# Mutating a minibinder against a Thermincola UspA domain protein

The target is a UspA domain protein from Thermincola.

Target sequence: MFKKILVPVDGSGCSFKALQKAAAIAEKFAGELTVMHVTVIPPVLISGFGTEMVVPHPVIANLEKEANEILRKARELLGSLPCNTVVKSGHPAGEILKEAQNSYDLIVIGSRGMGEIKGFLLGSVSDRVAHHAKCPVMIVH

Starting binder sequence: RKLYKVDEDGNEPEEVDEDELDEVKDEYEEMKDVLEEFEEEGDEITFYLYSKDEEDDEDYRYVFEFN

Predicted starting complex, target first:
Amino acid sequence: MFKKILVPVDGSGCSFKALQKAAAIAEKFAGELTVMHVTVIPPVLISGFGTEMVVPHPVIANLEKEANEILRKARELLGSLPCNTVVKSGHPAGEILKEAQNSYDLIVIGSRGMGEIKGFLLGSVSDRVAHHAKCPVMIVH
Amino acid sequence: RKLYKVDEDGNEPEEVDEDELDEVKDEYEEMKDVLEEFEEEGDEITFYLYSKDEEDDEDYRYVFEFN
């Protein structure tokens, strides 16, 4: 067991610490790592044209740059350890829970994300994942 | 270390012993040494094990707090 491991990262130190713990687990159990990032598009930056909702090009380009930087740092932390990568857009907890339905047997996630205050046990994303995932969840504080 | 069981909403914590784990015992036992190693390194970990009671169709979680 613990052969398919999902690790959401958002660029926070807590998420990268979680990634490092997941790497240790993957090595011990000969598991497969998947690093996941969820891009969040702020509602105020979304505009509509005619019958379609359009995200402005500068917003998309900046979000792609941020995602690439986060995944690059994740790859650096993993060194030679192989991993898969998944990038989604939407609500982080919802996208993480949807991805977890793909036969993962462990989620390793930081207790807090970007901008969350140290002093809370769980941020909103990790709290929702821990209480809704139908597989083991490890919270790294 | 703390070990407790919560309902599907994460409420009503009930302290339990390791020998009360039943359906999640194998998952816990396999991860236990890793959790202890992380604790010795100074890491603070909370580990959730999912369990579904097929009789009443409710989700439960066992929560292990290592610090």

All structures and binding effects described here are computed predictions, not measurements.

## Variant 1

Q: How does the binder fare with p.Gly10Asn/p.Glu41Tyr/p.Asp43Glu/p.Phe47Leu?

A: It ranks worse than the starting design, which stays. Phe47, on the binder's second strand, lies against target Phe2, Pro136, Val137 and Met138, whereas the smaller leucine reaches only Met138. Binder Tyr41 loses the salt bridge to target Lys21. Either loss may matter, although in the binder's loops Glu43 keeps its salt bridges and Asn10 meets target His131.

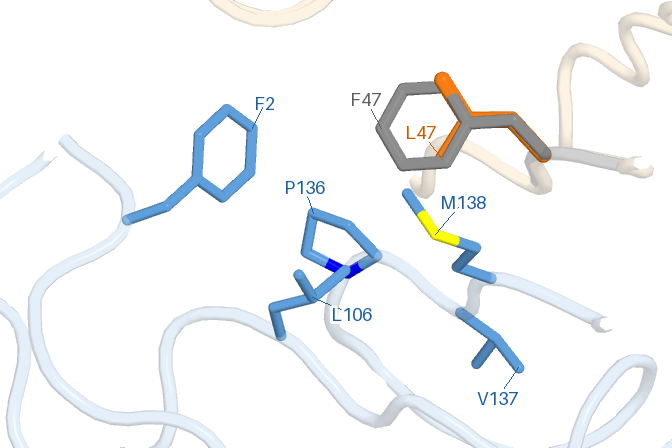
Binder p.Phe47Leu, with the old side chain gray, the new one orange, and target residues including Phe2, Pro136 and Met138 blue. These views use one predicted model apiece and draw its polar contacts as dashes; only those that persist from model to model count as bonds in the text.

## Variant 2

Q: What comes of p.Asp26Glu/p.Glu27Ala/p.Phe47Ala/p.Tyr50Leu?

A: The set is predicted to be very damaging. Binder Ala47 only grazes target Val137 and Met138, probably leaving a hollow where the ring sat. Binder helix positions 26 and 27 lose touch with target Met1, while Leu50 still meets target Lys134.

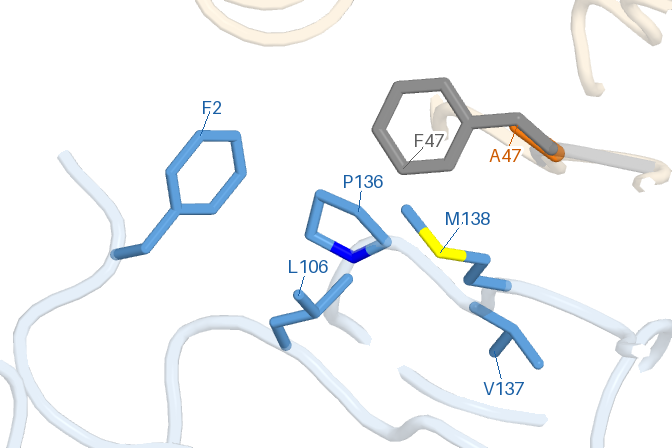
Binder p.Phe47Ala with target Phe2, Pro136, Val137 and Met138.

## Variant 3

Q: What is the effect of p.Val6Phe/p.Leu21Tyr/p.Leu35Phe/p.Glu44Arg?

A: This variant ranks far worse than the start. Binder Phe6 reaches target His131 and Arg44 keeps the backbone hydrogen bond to target His141, but binder Tyr21 and Phe35 find no lasting partner. Binder Met31 loses target Met138 and binder Phe47 loses target Phe2, so the added bulk may disturb the hydrophobic interface.

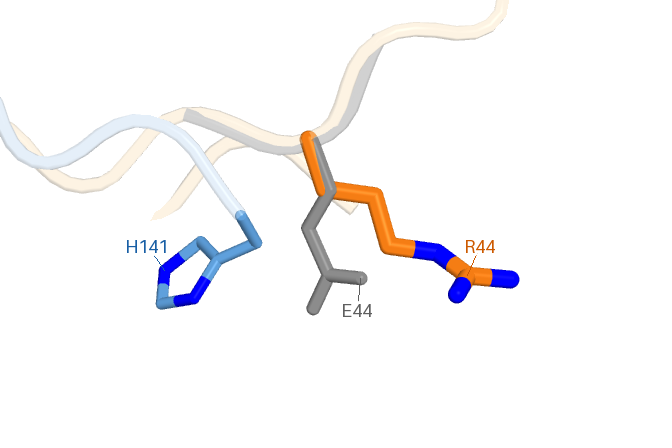
Binder p.Glu44Arg beside target His141.

## Variant 4

Q: How does p.Glu30Trp/p.Met31Leu/p.Val34Lys/p.Tyr50Trp compare?

A: It is predicted to impair binding severely. Originally, binder helix residues Glu30, Met31 and Val34 surround target Phe29, and binder Tyr50 meets target Lys134. The variant cannot be placed reliably on the target, so its contacts offer no explanation. A lysine near target Lys28 might be repelled.

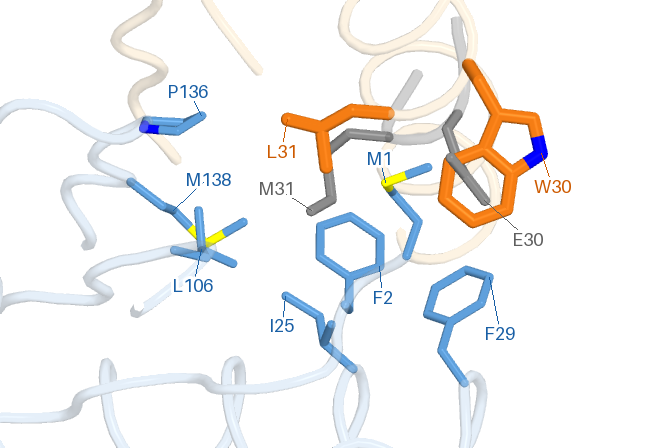
Binder p.Glu30Trp/p.Met31Leu with target Phe2, Ile25, Phe29 and Met138.

## Variant 5

Q: What happens with p.Glu41Tyr/p.Glu44Thr/p.Ile45Tyr/p.Tyr50Trp?

A: The result ranks much worse than the start. Binder Tyr45 retains isoleucine's contacts with target Met138 and Val140 and adds a hydrogen bond to target Lys21. Binder Thr44 and Trp50 keep their partners. However, binder Tyr41 cannot form a salt bridge, and Met31 leaves target Ile25 and Phe29, losses that may outweigh the gain.

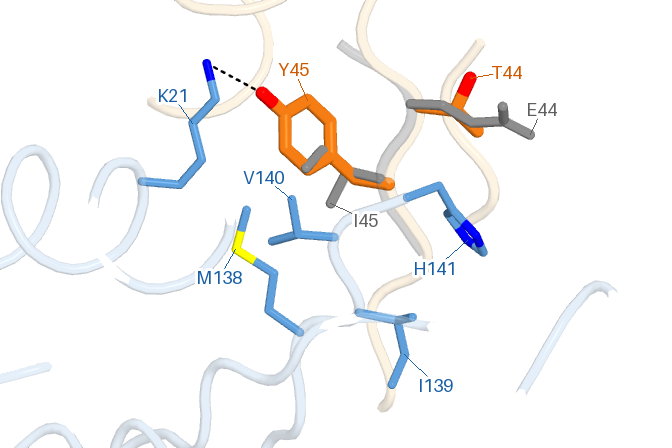
Binder p.Ile45Tyr/p.Glu44Thr with target Lys21, Met138, Val140 and His141.

## Variant 6

Q: Where does p.Asn11Asp/p.Glu27Ala/p.Leu49Asn/p.Glu54Asp leave the design?

A: These mutations are predicted to be very harmful. Binder strand residue Leu49 rests against target Pro136, and polar asparagine gives up that nonpolar contact, a plausible cost. Binder Ala27 trades target Met1 for Phe2 and Pro136, while binder Glu30 and Met31 lose target Phe29. Binder loop positions 11 and 54 remain outside the interface.

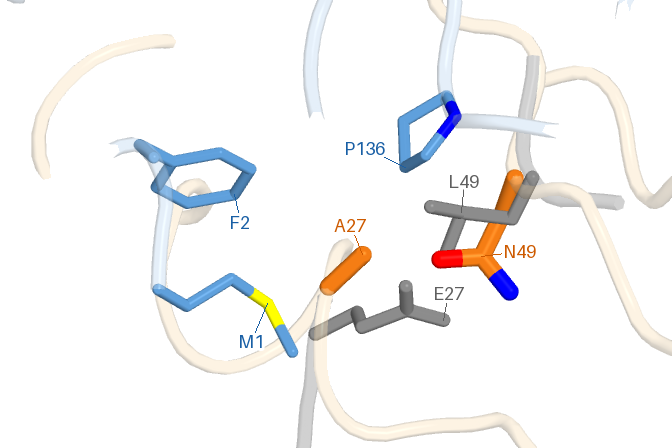
Binder p.Glu27Ala/p.Leu49Asn with target Met1, Phe2 and Pro136.

## Variant 7

Q: What does p.Met31Leu/p.Phe38Tyr/p.Asp43Tyr/p.Tyr50Leu do?

A: It ranks far worse, so the start remains the best design so far. No dependable model of the complex emerges, leaving the cause uncertain. The variant removes the charge that paired binder Asp43 with target Lys17 and Lys21, and alters binder Met31 and Phe38, which both covered target Ile25.

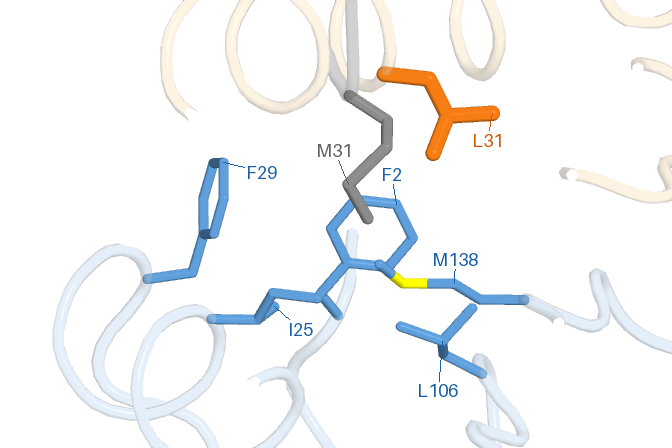
Binder p.Met31Leu with target Phe2, Ile25, Phe29 and Met138.

## Variant 8

Q: What comes of p.Glu8Lys/p.Asp59Glu?

A: The pair is predicted to improve binding and is carried forward in the best design so far. Binder loop position 8 only brushes target His131, and third-strand position 59 only brushes target Lys134, both before and after. The contacts do not explain the gain.

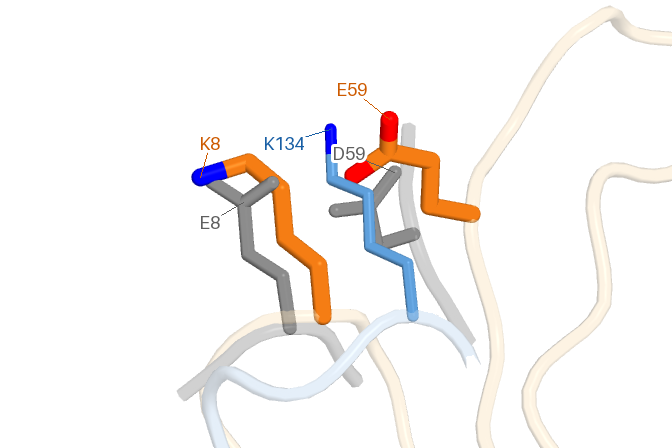
Binder p.Glu8Lys/p.Asp59Glu with target Lys134.

## Variant 9

Q: How does p.Asp26Val/p.Tyr48Leu fare?

A: It is predicted to be tolerated, ranking about level with variant 8, and is not kept. On the binder's second strand, Leu48 loses tyrosine's contact with target His131 but retains target Ala130, Ile139 and the backbone hydrogen bond to Val137. Strand pairing may matter more here than the ring. Binder position 26 stays peripheral.

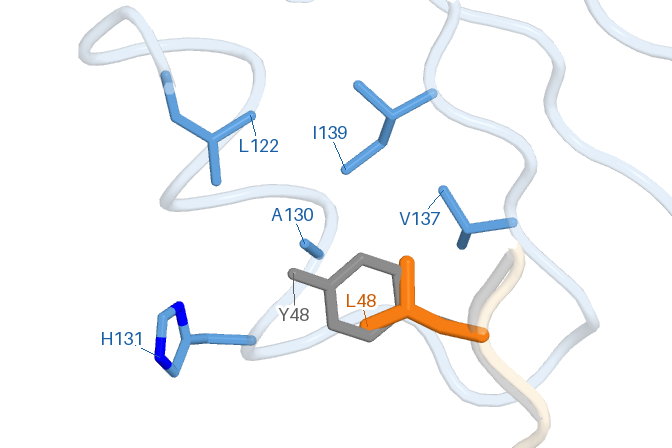
Binder p.Tyr48Leu with target Ala130, His131, Val137 and Ile139.

## Variant 10

Q: What follows from p.Phe38Trp/p.Glu44Met?

A: The ranking hardly moves, and variant 8 stays. In the binder helix, Trp38 covers target Lys21, Ile25 and Met138 as phenylalanine did, though not Ala24, suggesting room for a larger ring. Binder Met44 preserves the backbone bond to target His141. Binder Glu41 loses its salt bridge without evident net cost.

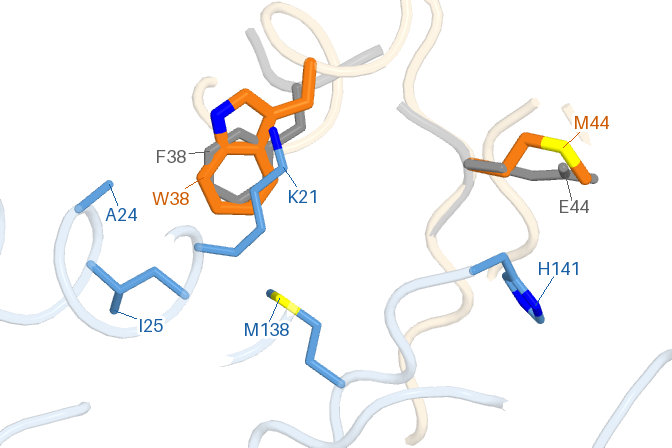
Binder p.Phe38Trp/p.Glu44Met with target Lys21, Ile25, Met138 and His141.

## Variant 11

Q: What is the effect of p.Glu12Asn/p.Glu27Ile/p.Glu44Asp/p.Asp56Thr?

A: The combination is predicted to be advantageous and becomes the best design so far. Binder Ile27 keeps target Met1 and adds Phe2, nonpolar neighbours that plausibly suit it better than glutamate. Binder Asp44 still bonds to target His141, and binder loop positions 12 and 56 make no persistent contact. No single mutation can be credited.

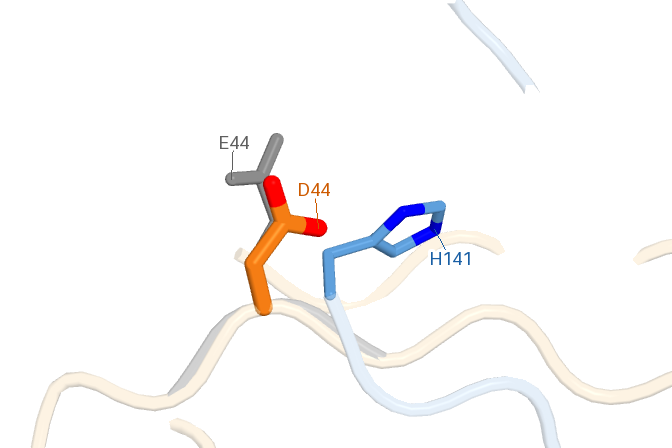
Binder p.Glu44Asp beside target His141.

## Variant 12

Q: What happens with p.Ile27Glu/p.Asp44Phe?

A: The pair is predicted to be harmless but no better, so variant 11 stays. Restored binder Glu27 loses target Phe2, which binder Phe47 regains. This cautions against attributing the earlier gain to isoleucine alone. Binder Phe44 keeps the bond to target His141, which needs only backbone atoms.

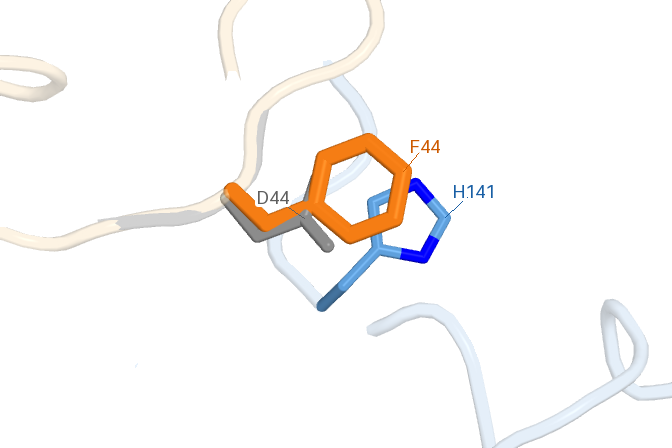
Binder p.Asp44Phe beside target His141.

## Variant 13

Q: How does p.Phe47Tyr/p.Tyr50Asp compare?

A: It ranks far worse than variant 11. Binder Tyr47 keeps target Pro136 and Met138 but loses Val137, and brings a hydroxyl into nonpolar surroundings. Binder Asp50 gives up the ring's contact with target Lys134 and forms no salt bridge in return. Either mutation could be responsible.

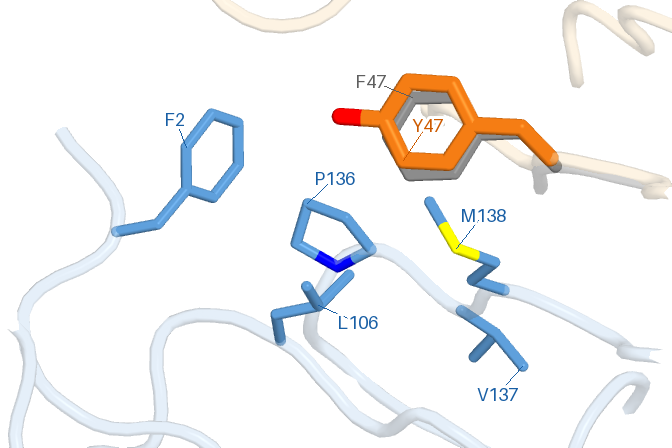
Binder p.Phe47Tyr with target Pro136, Val137 and Met138.

## Variant 14

Q: What does p.Glu30Trp/p.Asp44Thr/p.Ile45Trp/p.Phe47Tyr do?

A: Together they are predicted to impair binding greatly. The binder's new rings find extra partners: Trp30 meets target Phe2 and Phe29, Trp45 target Lys21, and Tyr47 target Leu106. Binder Thr44 holds its contacts. Yet binder Ile27 loses target Met1 and Phe2, and binder Met31 loses target Ile25, suggesting that bulk displaces existing packing.

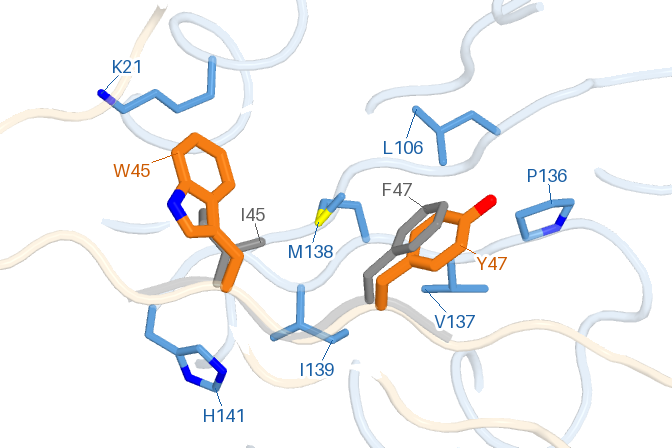
Binder p.Phe47Tyr/p.Ile45Trp with target Lys21, Leu106, Pro136 and Met138.

## Variant 15

Q: Where does p.Asp44Gln/p.Thr46His leave the design?

A: It ranks about the same as variant 11 and is not adopted. Like threonine, binder His46 hydrogen-bonds to target His141 and the backbone of target Ile139, and it also leans against both, to no apparent benefit. Binder Gln44 leaves the neighbouring backbone bond intact.

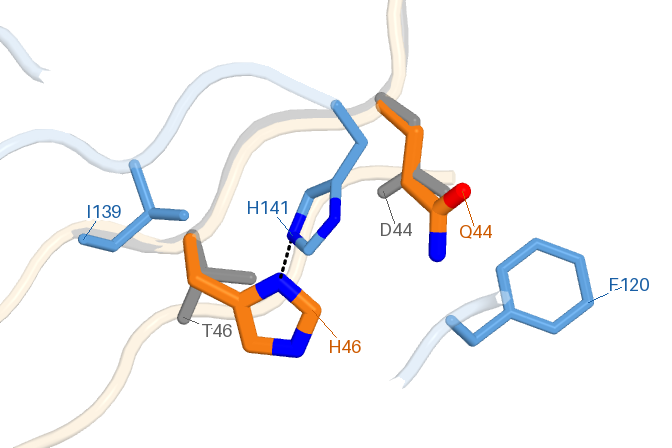
Binder p.Thr46His/p.Asp44Gln with target Phe120, Ile139 and His141.

## Variant 16

Q: What follows from p.Asp43Tyr/p.Leu49Phe?

A: This pair is predicted to be highly damaging. In the binder loop, Tyr43 still touches target Lys21 but loses aspartate's salt bridges to target Lys17 and Lys21. Binder Phe49 meets target Pro136 as leucine did. The lost charge is the likelier cause, though it is not tested alone.

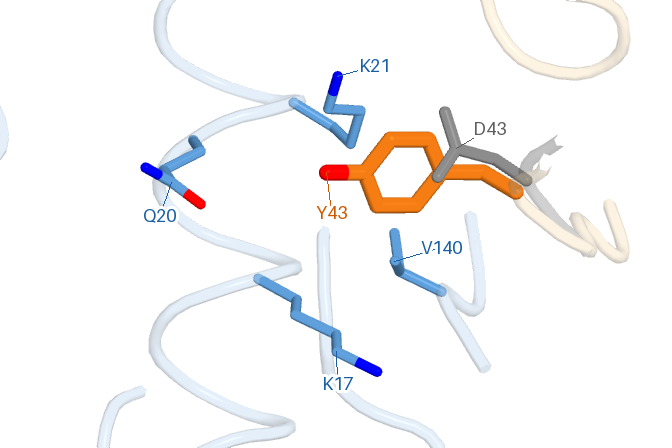
Binder p.Asp43Tyr with target Lys17, Gln20, Lys21 and Val140.

## Variant 17

Q: How does p.Gly10Ile/p.Ile27Asn/p.Val34Phe/p.Tyr50Phe fare?

A: Against variant 11, it ranks much worse. Binder Phe34 adds target Ala24 and Ile25 to valine's partners, Ile10 settles against target Ala130 and His131, and Phe50 keeps target Lys134. But binder Asn27 only skims the target, binder Phe38 loses target Ala24, and binder Asp43 loses target Lys17. Crowding along the helix may contribute.

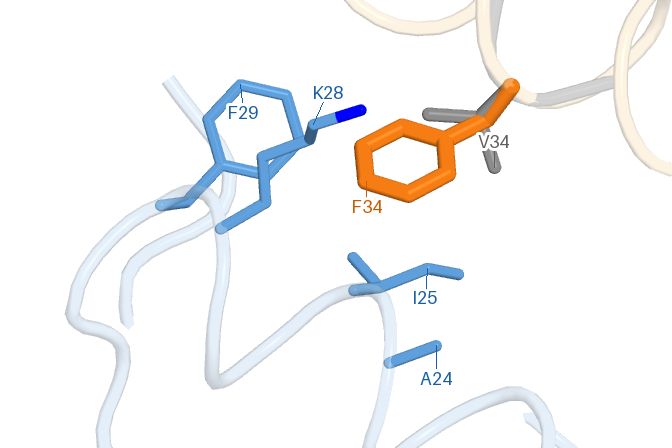
Binder p.Val34Phe with target Ala24, Ile25, Lys28 and Phe29.

## The resulting design and what the target wants

Variant 11 is the overall best and ranks far better than the start. It carries p.Glu8Lys/p.Glu12Asn/p.Glu27Ile/p.Glu44Asp/p.Asp56Thr/p.Asp59Glu.

Final binder sequence: RKLYKVDKDGNNPEEVDEDELDEVKDIYEEMKDVLEEFEEEGDDITFYLYSKDEETDEEYRYVFEFN

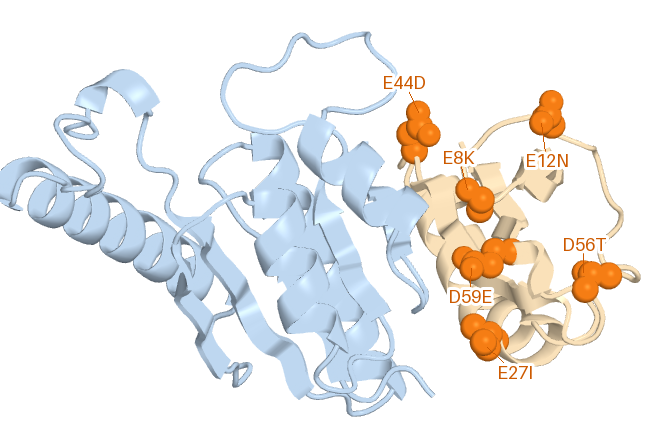
The final complex, with the target pale blue, the binder pale orange and side chains that differ from the start as orange spheres.

The predictions favor a binder strand that pairs with target Val137, Ile139 and His141 through the backbone of binder positions 48, 46 and 44. These side chains have latitude: 44 accepts acidic, polar or hydrophobic residues, 46 threonine or histidine, and 48 tyrosine or leucine.

Alongside, they favor hydrophobic binder Ile45, Phe47 and Leu49 over target Val140, Met138 and Pro136. On the binder helix, Met31, a compact Val34 and phenylalanine or tryptophan at 38 cover the patch around target Phe2, Ile25 and Phe29. An acid at binder position 43 complements target Lys17 and Lys21. Binder Tyr50 rests on target Lys134, and binder Arg61, never mutated, hydrogen-bonds to the target backbone around His131.

The predictions disfavor variants that shrink binder Phe47 or give it a hydroxyl, remove the charge at 43, put small polar residues at 49 or 50, or place large rings at 30, 34 or 45. Each of these came with other mutations, so the individual penalties are inferred.